Substitutions in a minibinder against a Caudoviricetes helix-turn-helix protein

The target was a helix-turn-helix DNA binding domain protein from Caudoviricetes.

Target sequence: MSGGDTPTTTQAEVDRVWELLMLDLDHAGVPHAGWHLEKGQWGHHDVESRYWLIVDTHNNGRVIQNLGVSRASAYAALSGIRVGVKLACA

Starting binder sequence: SPTKLDIIEKKFIKELGMTEEEFEDKYALVLLKVKSPSGKYYYVAILVDDDTDEIVDAKAYNLKGKEIDSKLRFYGGRLIDENGNVLFELR

Predicted structure:
Amino acid sequence: MSGGDTPTTTQAEVDRVWELLMLDLDHAGVPHAGWHLEKGQWGHHDVESRYWLIVDTHNNGRVIQNLGVSRASAYAALSGIRVGVKLACA
Amino acid sequence: SPTKLDIIEKKFIKELGMTEEEFEDKYALVLLKVKSPSGKYYYVAILVDDDTDEIVDAKAYNLKGKEIDSKLRFYGGRLIDENGNVLFELR
């Protein structure tokens, strides 16, 4: 019933949208060679979690973007970045 | 050395009776440090469904990591204490 209406997100879907984003960045001419998607401990003040992060391993693991705590959040965030990249290149 | 997040996460996983691998596949844990109306600090560990981004459970712990009774409520993306205060909100 109600549970069937809630969207779900698998790891394969996250991996796929990541790969598609990398292709979008290639097409846009945006350098991203050291960028990796990872889940890492990150915290600020009174809130800590393991977050999905885009990090730049060529820049000492600097966090490019925090994508939230869940697979679902990461998928939505990555999809939004893709829209932004495509619009900027249109 | 383990962080407070690591310590409390391991306690939560043990209470759920699952492996770390099973836990990481299904859930994300958020750790809050909360100040009660009396001024005492405690932790709230929030369990988020990895597939849906919904709050599905929450537990309170004192600063030594012992679980305490807090009468927490959660609806979708909000965690609410016994006084009706929103302690945490997912987007």

All structures and outcomes below were computational predictions, and none was checked by experiment.

Trial 1 made Asp50Ser and Asp51Ser in a binder loop, and was expected to help greatly relative to the starting design. Both aspartates had formed salt bridges with target Arg71. The serines gave these up but kept the backbone hydrogen bonds, from position 50 to target Arg71 and Ala72 and from position 51 to target Thr9. Ser51 also hydrogen-bonded to Arg71. With binder Asp25 already pairing with that arginine, small neutral residues may have relieved a crowding of negative charge. This design became the reference.

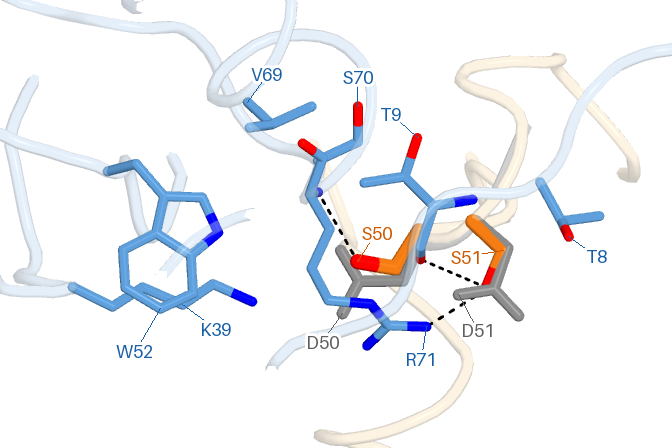
Asp50Ser and Asp51Ser near target Thr8, Thr9 and Arg71, with old side chains gray, new ones orange and target residues blue. Each close-up shows one of several predicted models, with close polar atoms joined by dashes; the text follows the consensus of the predictions, so the two can differ.

Trial 2 paired Leu29Arg with Glu54Met, a combination expected to hurt. In the binder's first strand, Arg29 kept the backbone hydrogen bond to target Ser49 but brought positive charge close to target Lys39 and Arg50, a plausible source of repulsion. Met54 still touched target Thr6 but lost the glutamate's hydrogen bond to it. The reference stood.

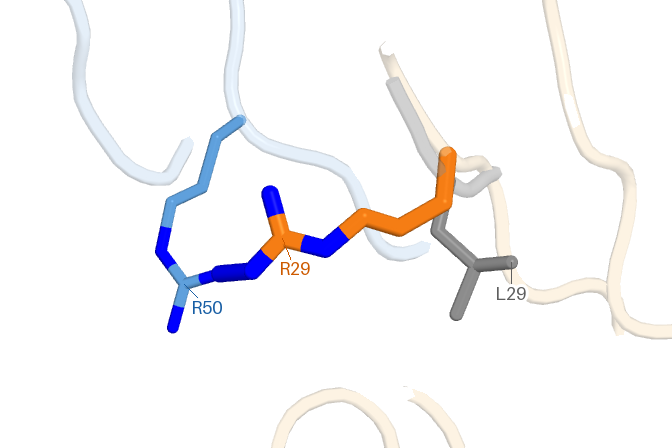
Leu29Arg beside target Arg50.

In trial 3, Val44Ala and Glu54Arg were expected to make little difference, and neither was kept. Binder position 44, in the second strand, had no stable target contact before or after. Arg54, in the third strand, packed against and hydrogen-bonded to target Thr6 as the glutamate had, suggesting that this neutral partner accepted either charge.

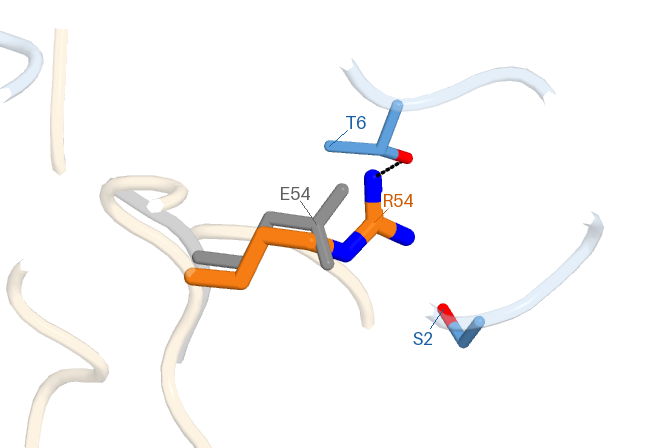
Glu54Arg with target Ser2 and Thr6.

Trial 4 introduced Tyr27His and Leu31Asp. The pair was expected to hurt and was dropped. Binder position 27 only grazed target Lys39 with either ring. Asp31 preserved the backbone pairing with target Glu48, but replaced leucine's packing against that residue with a nearby negative charge, which probably repelled it.

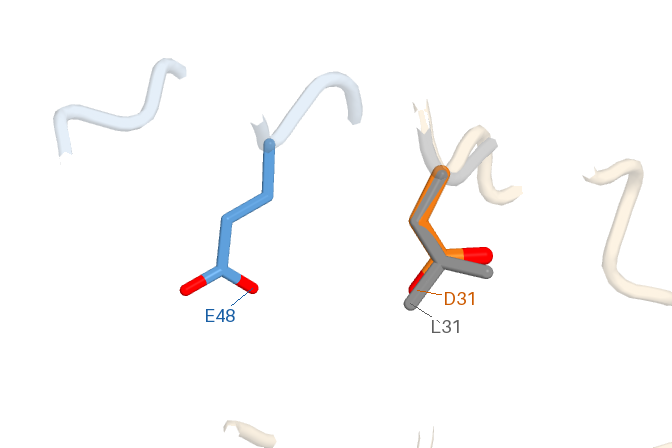
Leu31Asp beside target Glu48.

Ser50Thr and Glu54Arg, in trial 5, were expected neither to help nor to hurt, so the reference remained. Binder Thr50 held the loop's hydrogen bonds and added packing against target Ser70 and Arg71. Arg54 stayed against target Thr6, this time without a hydrogen bond. Position 50 apparently had room for an extra methyl group.

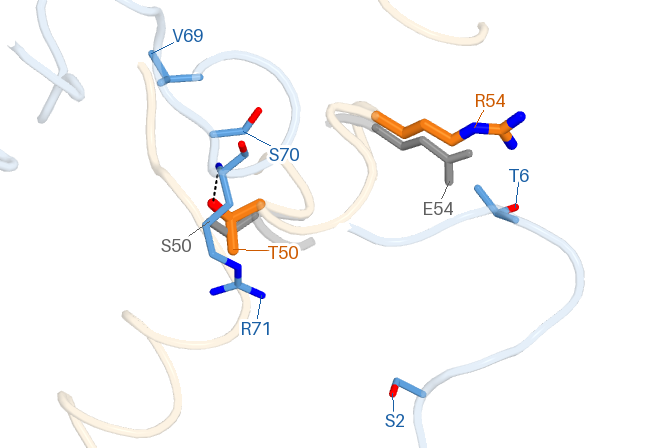
Ser50Thr and Glu54Arg with target Thr6, Ser70 and Arg71.

Trial 6 combined Glu9Asp with Thr52Asp and was expected to hurt. Asp9, in the binder's first helix, retained the salt bridge to target Arg50, and Asp52 still rested on target Thr6. However, binder Val48 lost its packing on target Val69, as did binder Asp53 on target Ser70. Added charge in the loop may have disturbed its neighbours, though the shorter acid at position 9 could also have mattered. Both were discarded.

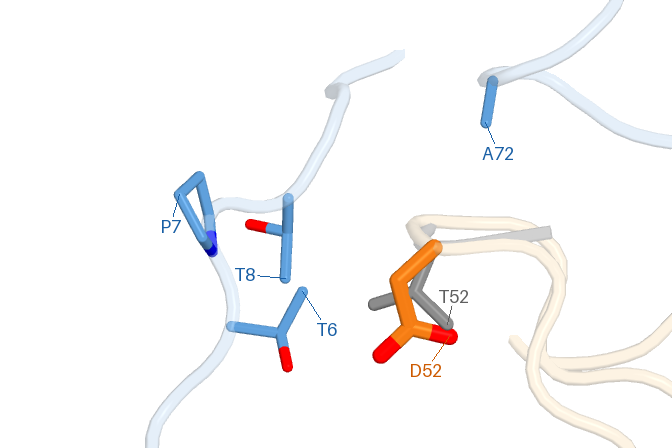
Thr52Asp among target Thr6, Pro7, Thr8 and Ala72.

Trial 7 placed Ala28Gln and Leu31Ile in the binder's first strand. These were expected to hurt badly and were not retained. Ala28 had sat against target Val69, and Leu31 had paired with target Glu48. The variant could not be placed reliably on the target, so its contacts were unknown. Glutamine may have been too large for the alanine's space, but the isoleucine could not be excluded as a cause.

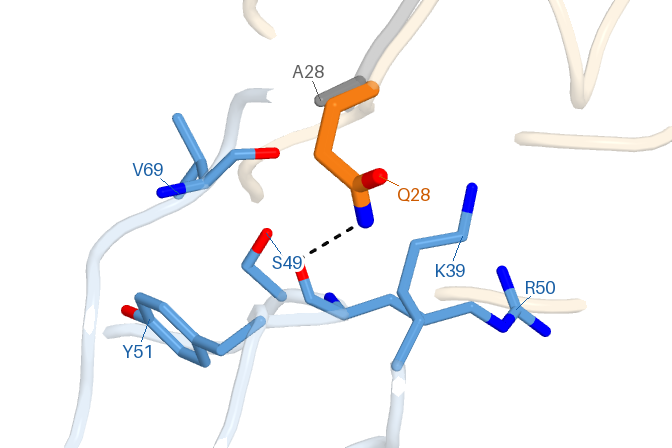
Ala28Gln near target Ser49, Tyr51 and Val69.

For trial 8, Ser50Asp and Asp53Ser were expected to hurt severely, leaving the reference in place. The restored binder Asp50 made salt bridges with target Lys39 and Arg71. Ser53 kept a hydrogen bond to target Ser70 but no longer packed on it, and binder Val48 came away from target Val69. As in trial 1, more salt bridges did not mean a better prediction.

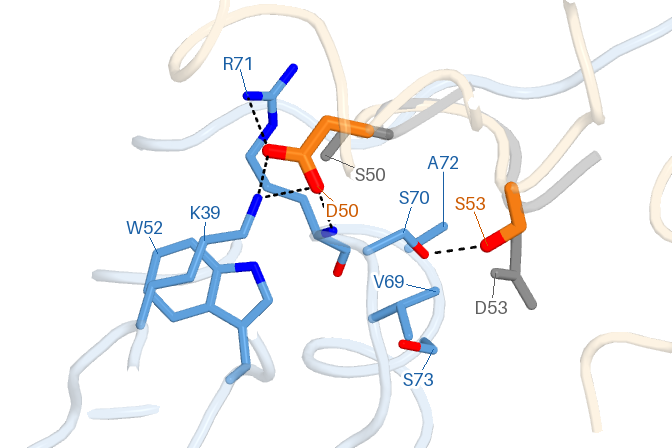
Ser50Asp and Asp53Ser with target Lys39, Ser70 and Arg71.

Trial 9 made Asp53Ser and Glu54Trp in the binder's third strand. This too was expected to hurt greatly and was set aside. Ser53 again lost packing on target Ser70, and binder Val48 again left target Val69. Trp54 lay against target Thr6 without hydrogen-bonding to it. Two large setbacks sharing Asp53Ser suggested that the aspartate mattered, although it was never replaced alone.

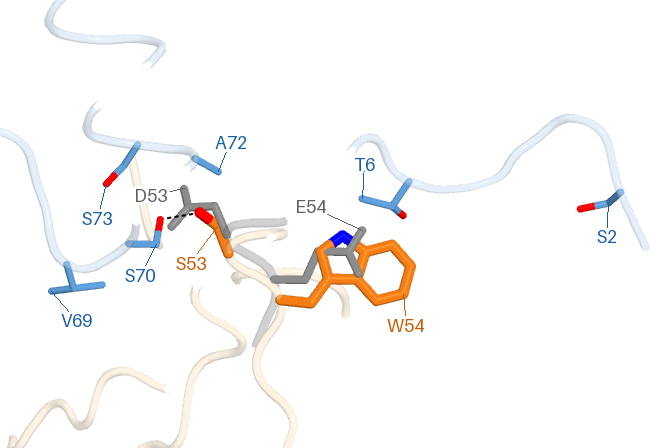
Asp53Ser and Glu54Trp with target Thr6 and Ser70.

Trial 10, Val30Tyr with Lys33His, was expected to hurt. Binder Val30 had packed on target Val69, and the tyrosine reached target Val47 and Ser49 as well. His33 kept the backbone pairing with target Asp46. The binder shifted, however: its Asp25 and Ser50 lost backbone hydrogen bonds to target Arg71, and its Val48 lost Val69. The bulky ring may have pushed it out of position. Neither substitution was kept.

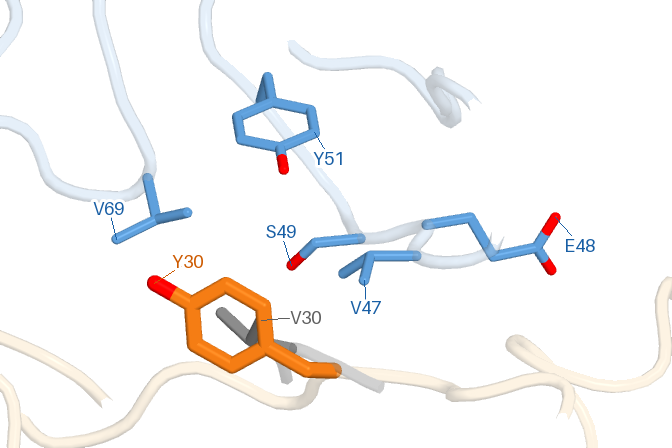
Val30Tyr among target Val47, Ser49 and Val69.

Little net effect was expected from Leu31Lys and Glu54Tyr in trial 11, and the reference was unchanged. Binder Lys31 kept leucine's backbone pairing and packing with target Glu48 and added a salt bridge. Tyr54 touched target Thr6 without a hydrogen bond, and binder Val48 lost its contact with target Val69. Gains and losses may have cancelled.

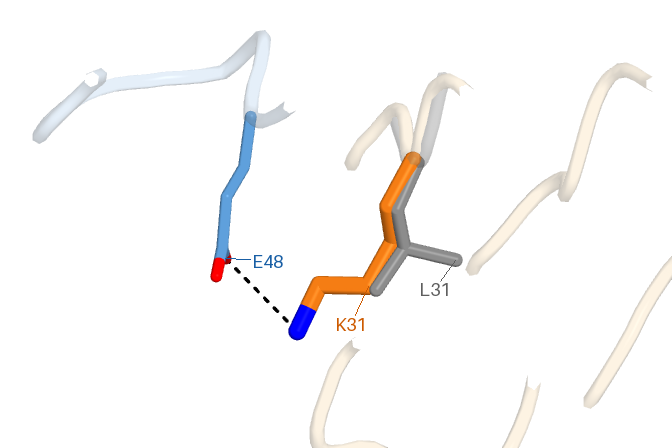
Leu31Lys beside target Glu48.

Trial 12 brought together Thr3Ser, Leu32Ala and Glu54Arg, which were expected to help. Near the binder's N-terminus, Ser3 lost threonine's hydrogen bond to target Gln41. Ala32 only brushed target Val47, where leucine had packed, and Arg54 met target Thr6 without a hydrogen bond. Binder Lys33 gained packing on target Asp46, but that had also happened in trials that brought no improvement, so the contacts did not explain the result. All three substitutions entered the new reference.

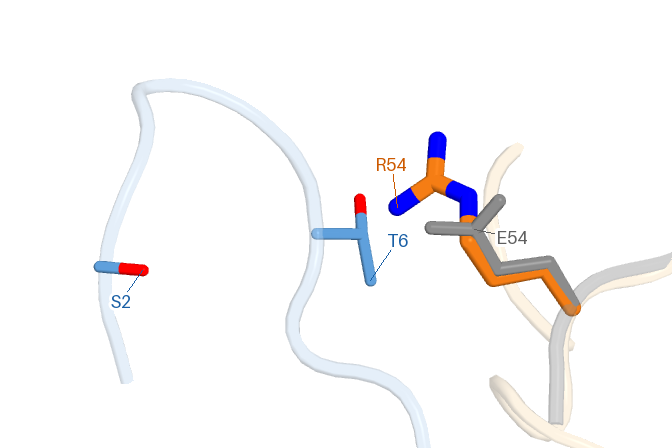
Glu54Arg near target Ser2 and Thr6.

In trial 13, Leu31His, Ala32Phe and Lys33Asn were expected to hurt substantially and were rejected. The binder strand stayed paired with the target. His31 added a hydrogen bond and packing with target Glu48, and Phe32 packed on target Val47, while Asn33 lost lysine's packing on target Asp46. That loss did not clearly account for so large a decline.

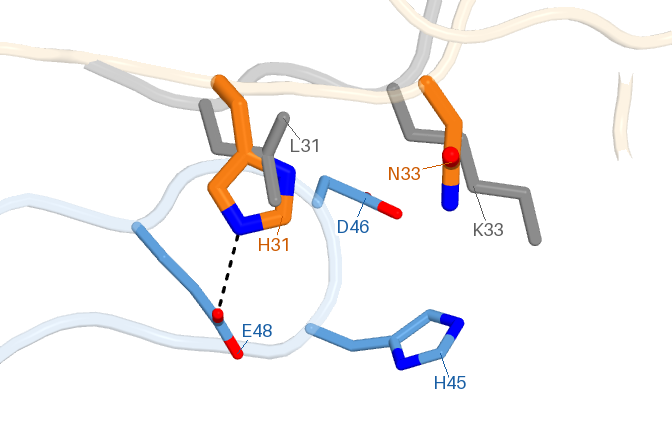
Leu31His and Lys33Asn with target His45, Asp46 and Glu48.

Trial 14 tested Ser3Lys and Ser51Ala, with no appreciable change expected. Binder Ser3 had been only marginally near target Gln41 and Glu48, and Lys3 found no lasting partner. Ala51 kept both the packing on target Thr8 and the backbone bond to target Thr9, suggesting that the serine hydroxyl was dispensable. The reference stayed as it was.

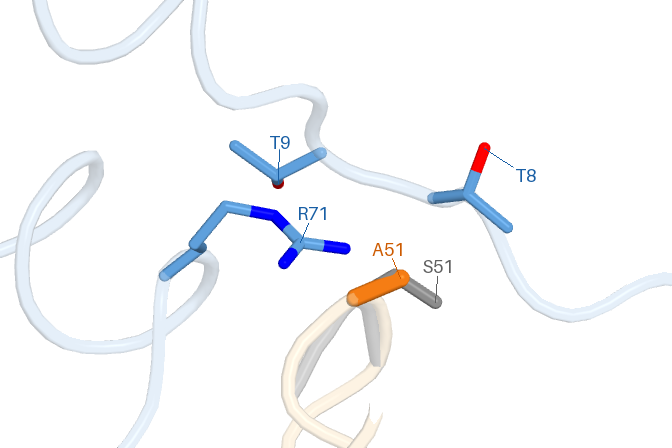
Ser51Ala with target Thr8, Thr9 and Arg71.

Trial 15 made Asp25Glu, Tyr27Asn and Leu29Ser, together expected to hurt heavily. No dependable binding arrangement emerged, and they were dropped. In the reference, binder Asp25 held target Arg71 through a salt bridge and a backbone hydrogen bond, Tyr27 skimmed target Lys39, and the Leu29 backbone bonded to target Ser49. Lengthening the acid may have spoiled its geometry, or losing two large side chains may have weakened the binder's own fold.

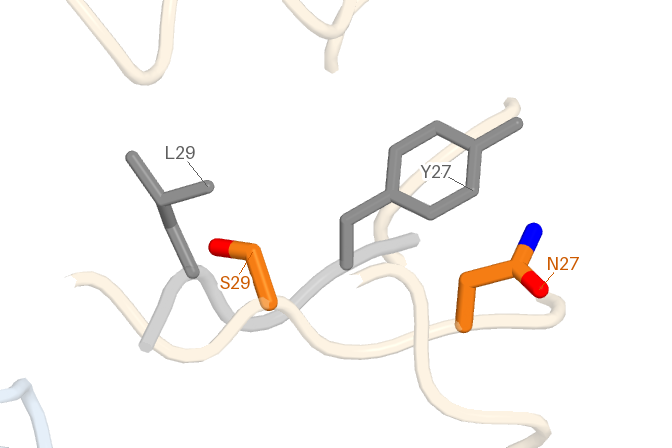
Leu29Ser and Tyr27Asn, with no target residue close enough to be drawn.

Val48Ile and Ser51Ala followed in trial 16; they were expected to hurt and were not adopted. Binder Ile48 packed on target Val69 as valine had, and Ala51 kept its contacts with target Thr8 and Thr9. The contacts offered no explanation. Since Ser51Ala had been tolerated in trial 14, the larger isoleucine was the likelier cause.

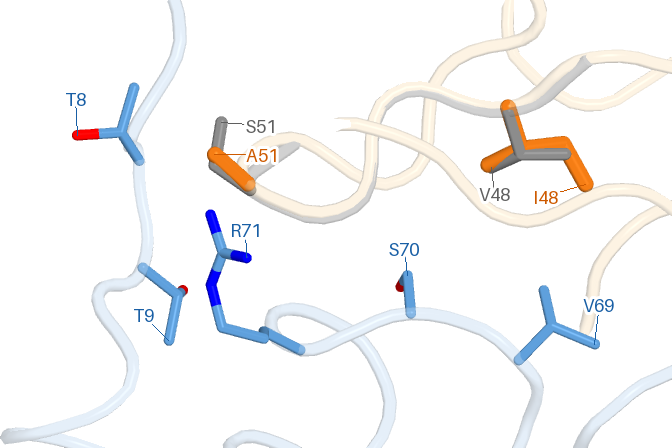
Ser51Ala and Val48Ile with target Thr8, Thr9 and Val69.

Trial 17 combined Leu5Met and Ser50Ile. The pair was expected to hurt sharply and was discarded. Binder Leu5 had packed from the first helix onto target Gln41, Glu48 and Ser49, while Ser50 had bonded to target Arg71 and Ala72. The variant's position on the target was too uncertain to assign contacts. Isoleucine may have overfilled a site that accepted threonine, or flexible methionine may have fitted less well than leucine.

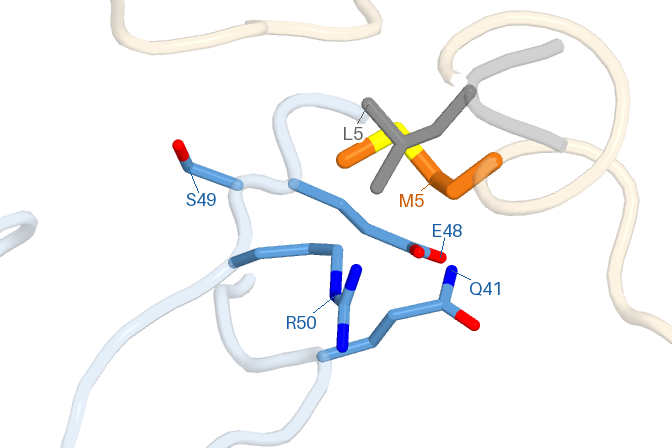
Leu5Met among target Gln41, Glu48, Ser49 and Arg50.

Trial 18 introduced Asp6Leu, Leu31Lys and Phe88Gly, and was expected to hurt. Binder Leu6 lost the salt bridge to target Arg50, and Gly88, in the sixth strand, lost phenylalanine's packing on target Val47. Lys31 packed on target Glu48 without a salt bridge this time. Binder Glu24 gained salt bridges to target Lys39 and Arg50, which apparently did not compensate. The reference was retained.

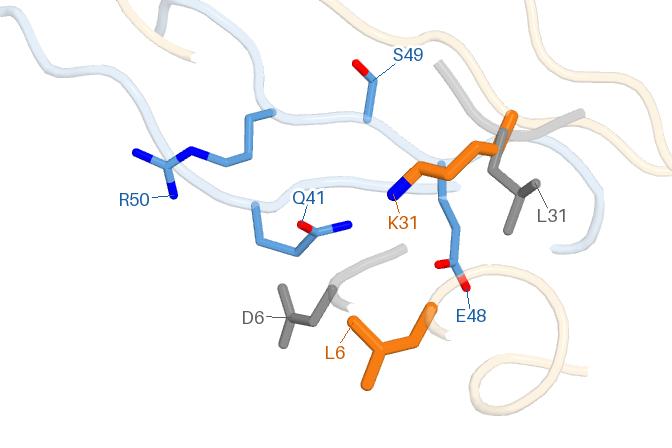
Leu31Lys and Asp6Leu with target Gln41, Glu48 and Arg50.

Trial 19 paired Glu24Phe with Arg54Glu and was expected to help. In the binder's second helix, Glu24 had hardly reached target Lys39, whereas Phe24 packed on target Arg50, as binder Glu9 now did too. Aromatic rings can lie favorably against arginine, which may have contributed. Glu54 recovered its hydrogen bond to target Thr6, so the gain could not be assigned to either substitution alone. Both were kept.

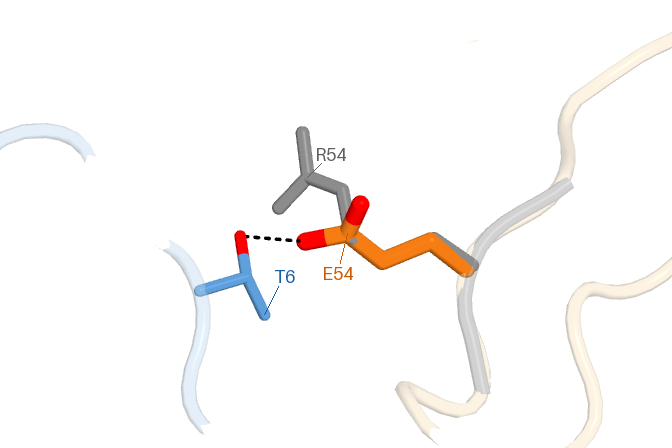
Arg54Glu beside target Thr6.

The trial 19 design was the best overall, with a confidently modelled interface and a far better prediction than the start. It carried Thr3Ser, Glu24Phe, Leu32Ala, Asp50Ser and Asp51Ser, with position 54 back to glutamate.

Final binder sequence: SPSKLDIIEKKFIKELGMTEEEFFDKYALVLAKVKSPSGKYYYVAILVDSSTDEIVDAKAYNLKGKEIDSKLRFYGGRLIDENGNVLFELR

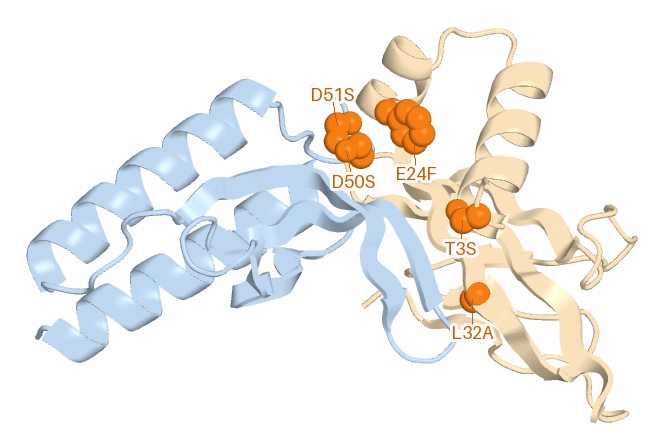
The final complex, with the target pale blue, the binder pale orange and side chains differing from the start as orange spheres.

The predictions favored an interface built on backbone hydrogen bonds, from binder positions 29, 31 and 33 to target Ser49, Glu48 and Asp46, and from positions 50 and 51 to target Arg71, Ala72 and Thr9. That loop did best with small neutral residues: serine or threonine at 50, and serine or perhaps alanine at 51. Target Val69 suited compact nonpolar side chains, namely binder Ala28, Val30 and Val48. Binder Leu5 covered target Gln41, Glu48 and Ser49, and Phe88 covered target Val47.

The favored design met target Arg50 with acids at binder positions 6 and 9 and an aromatic ring at 24, target Arg71 with Asp25, and target Ser70 with Asp53. Position 54 tolerated several side chains against target Thr6. Although substitutions were always tested in groups, the predictions argued against positive charge at binder position 29, negative charge at 31, extra acids at 50 to 52, shrinking Asp53, and added bulk around target Val69.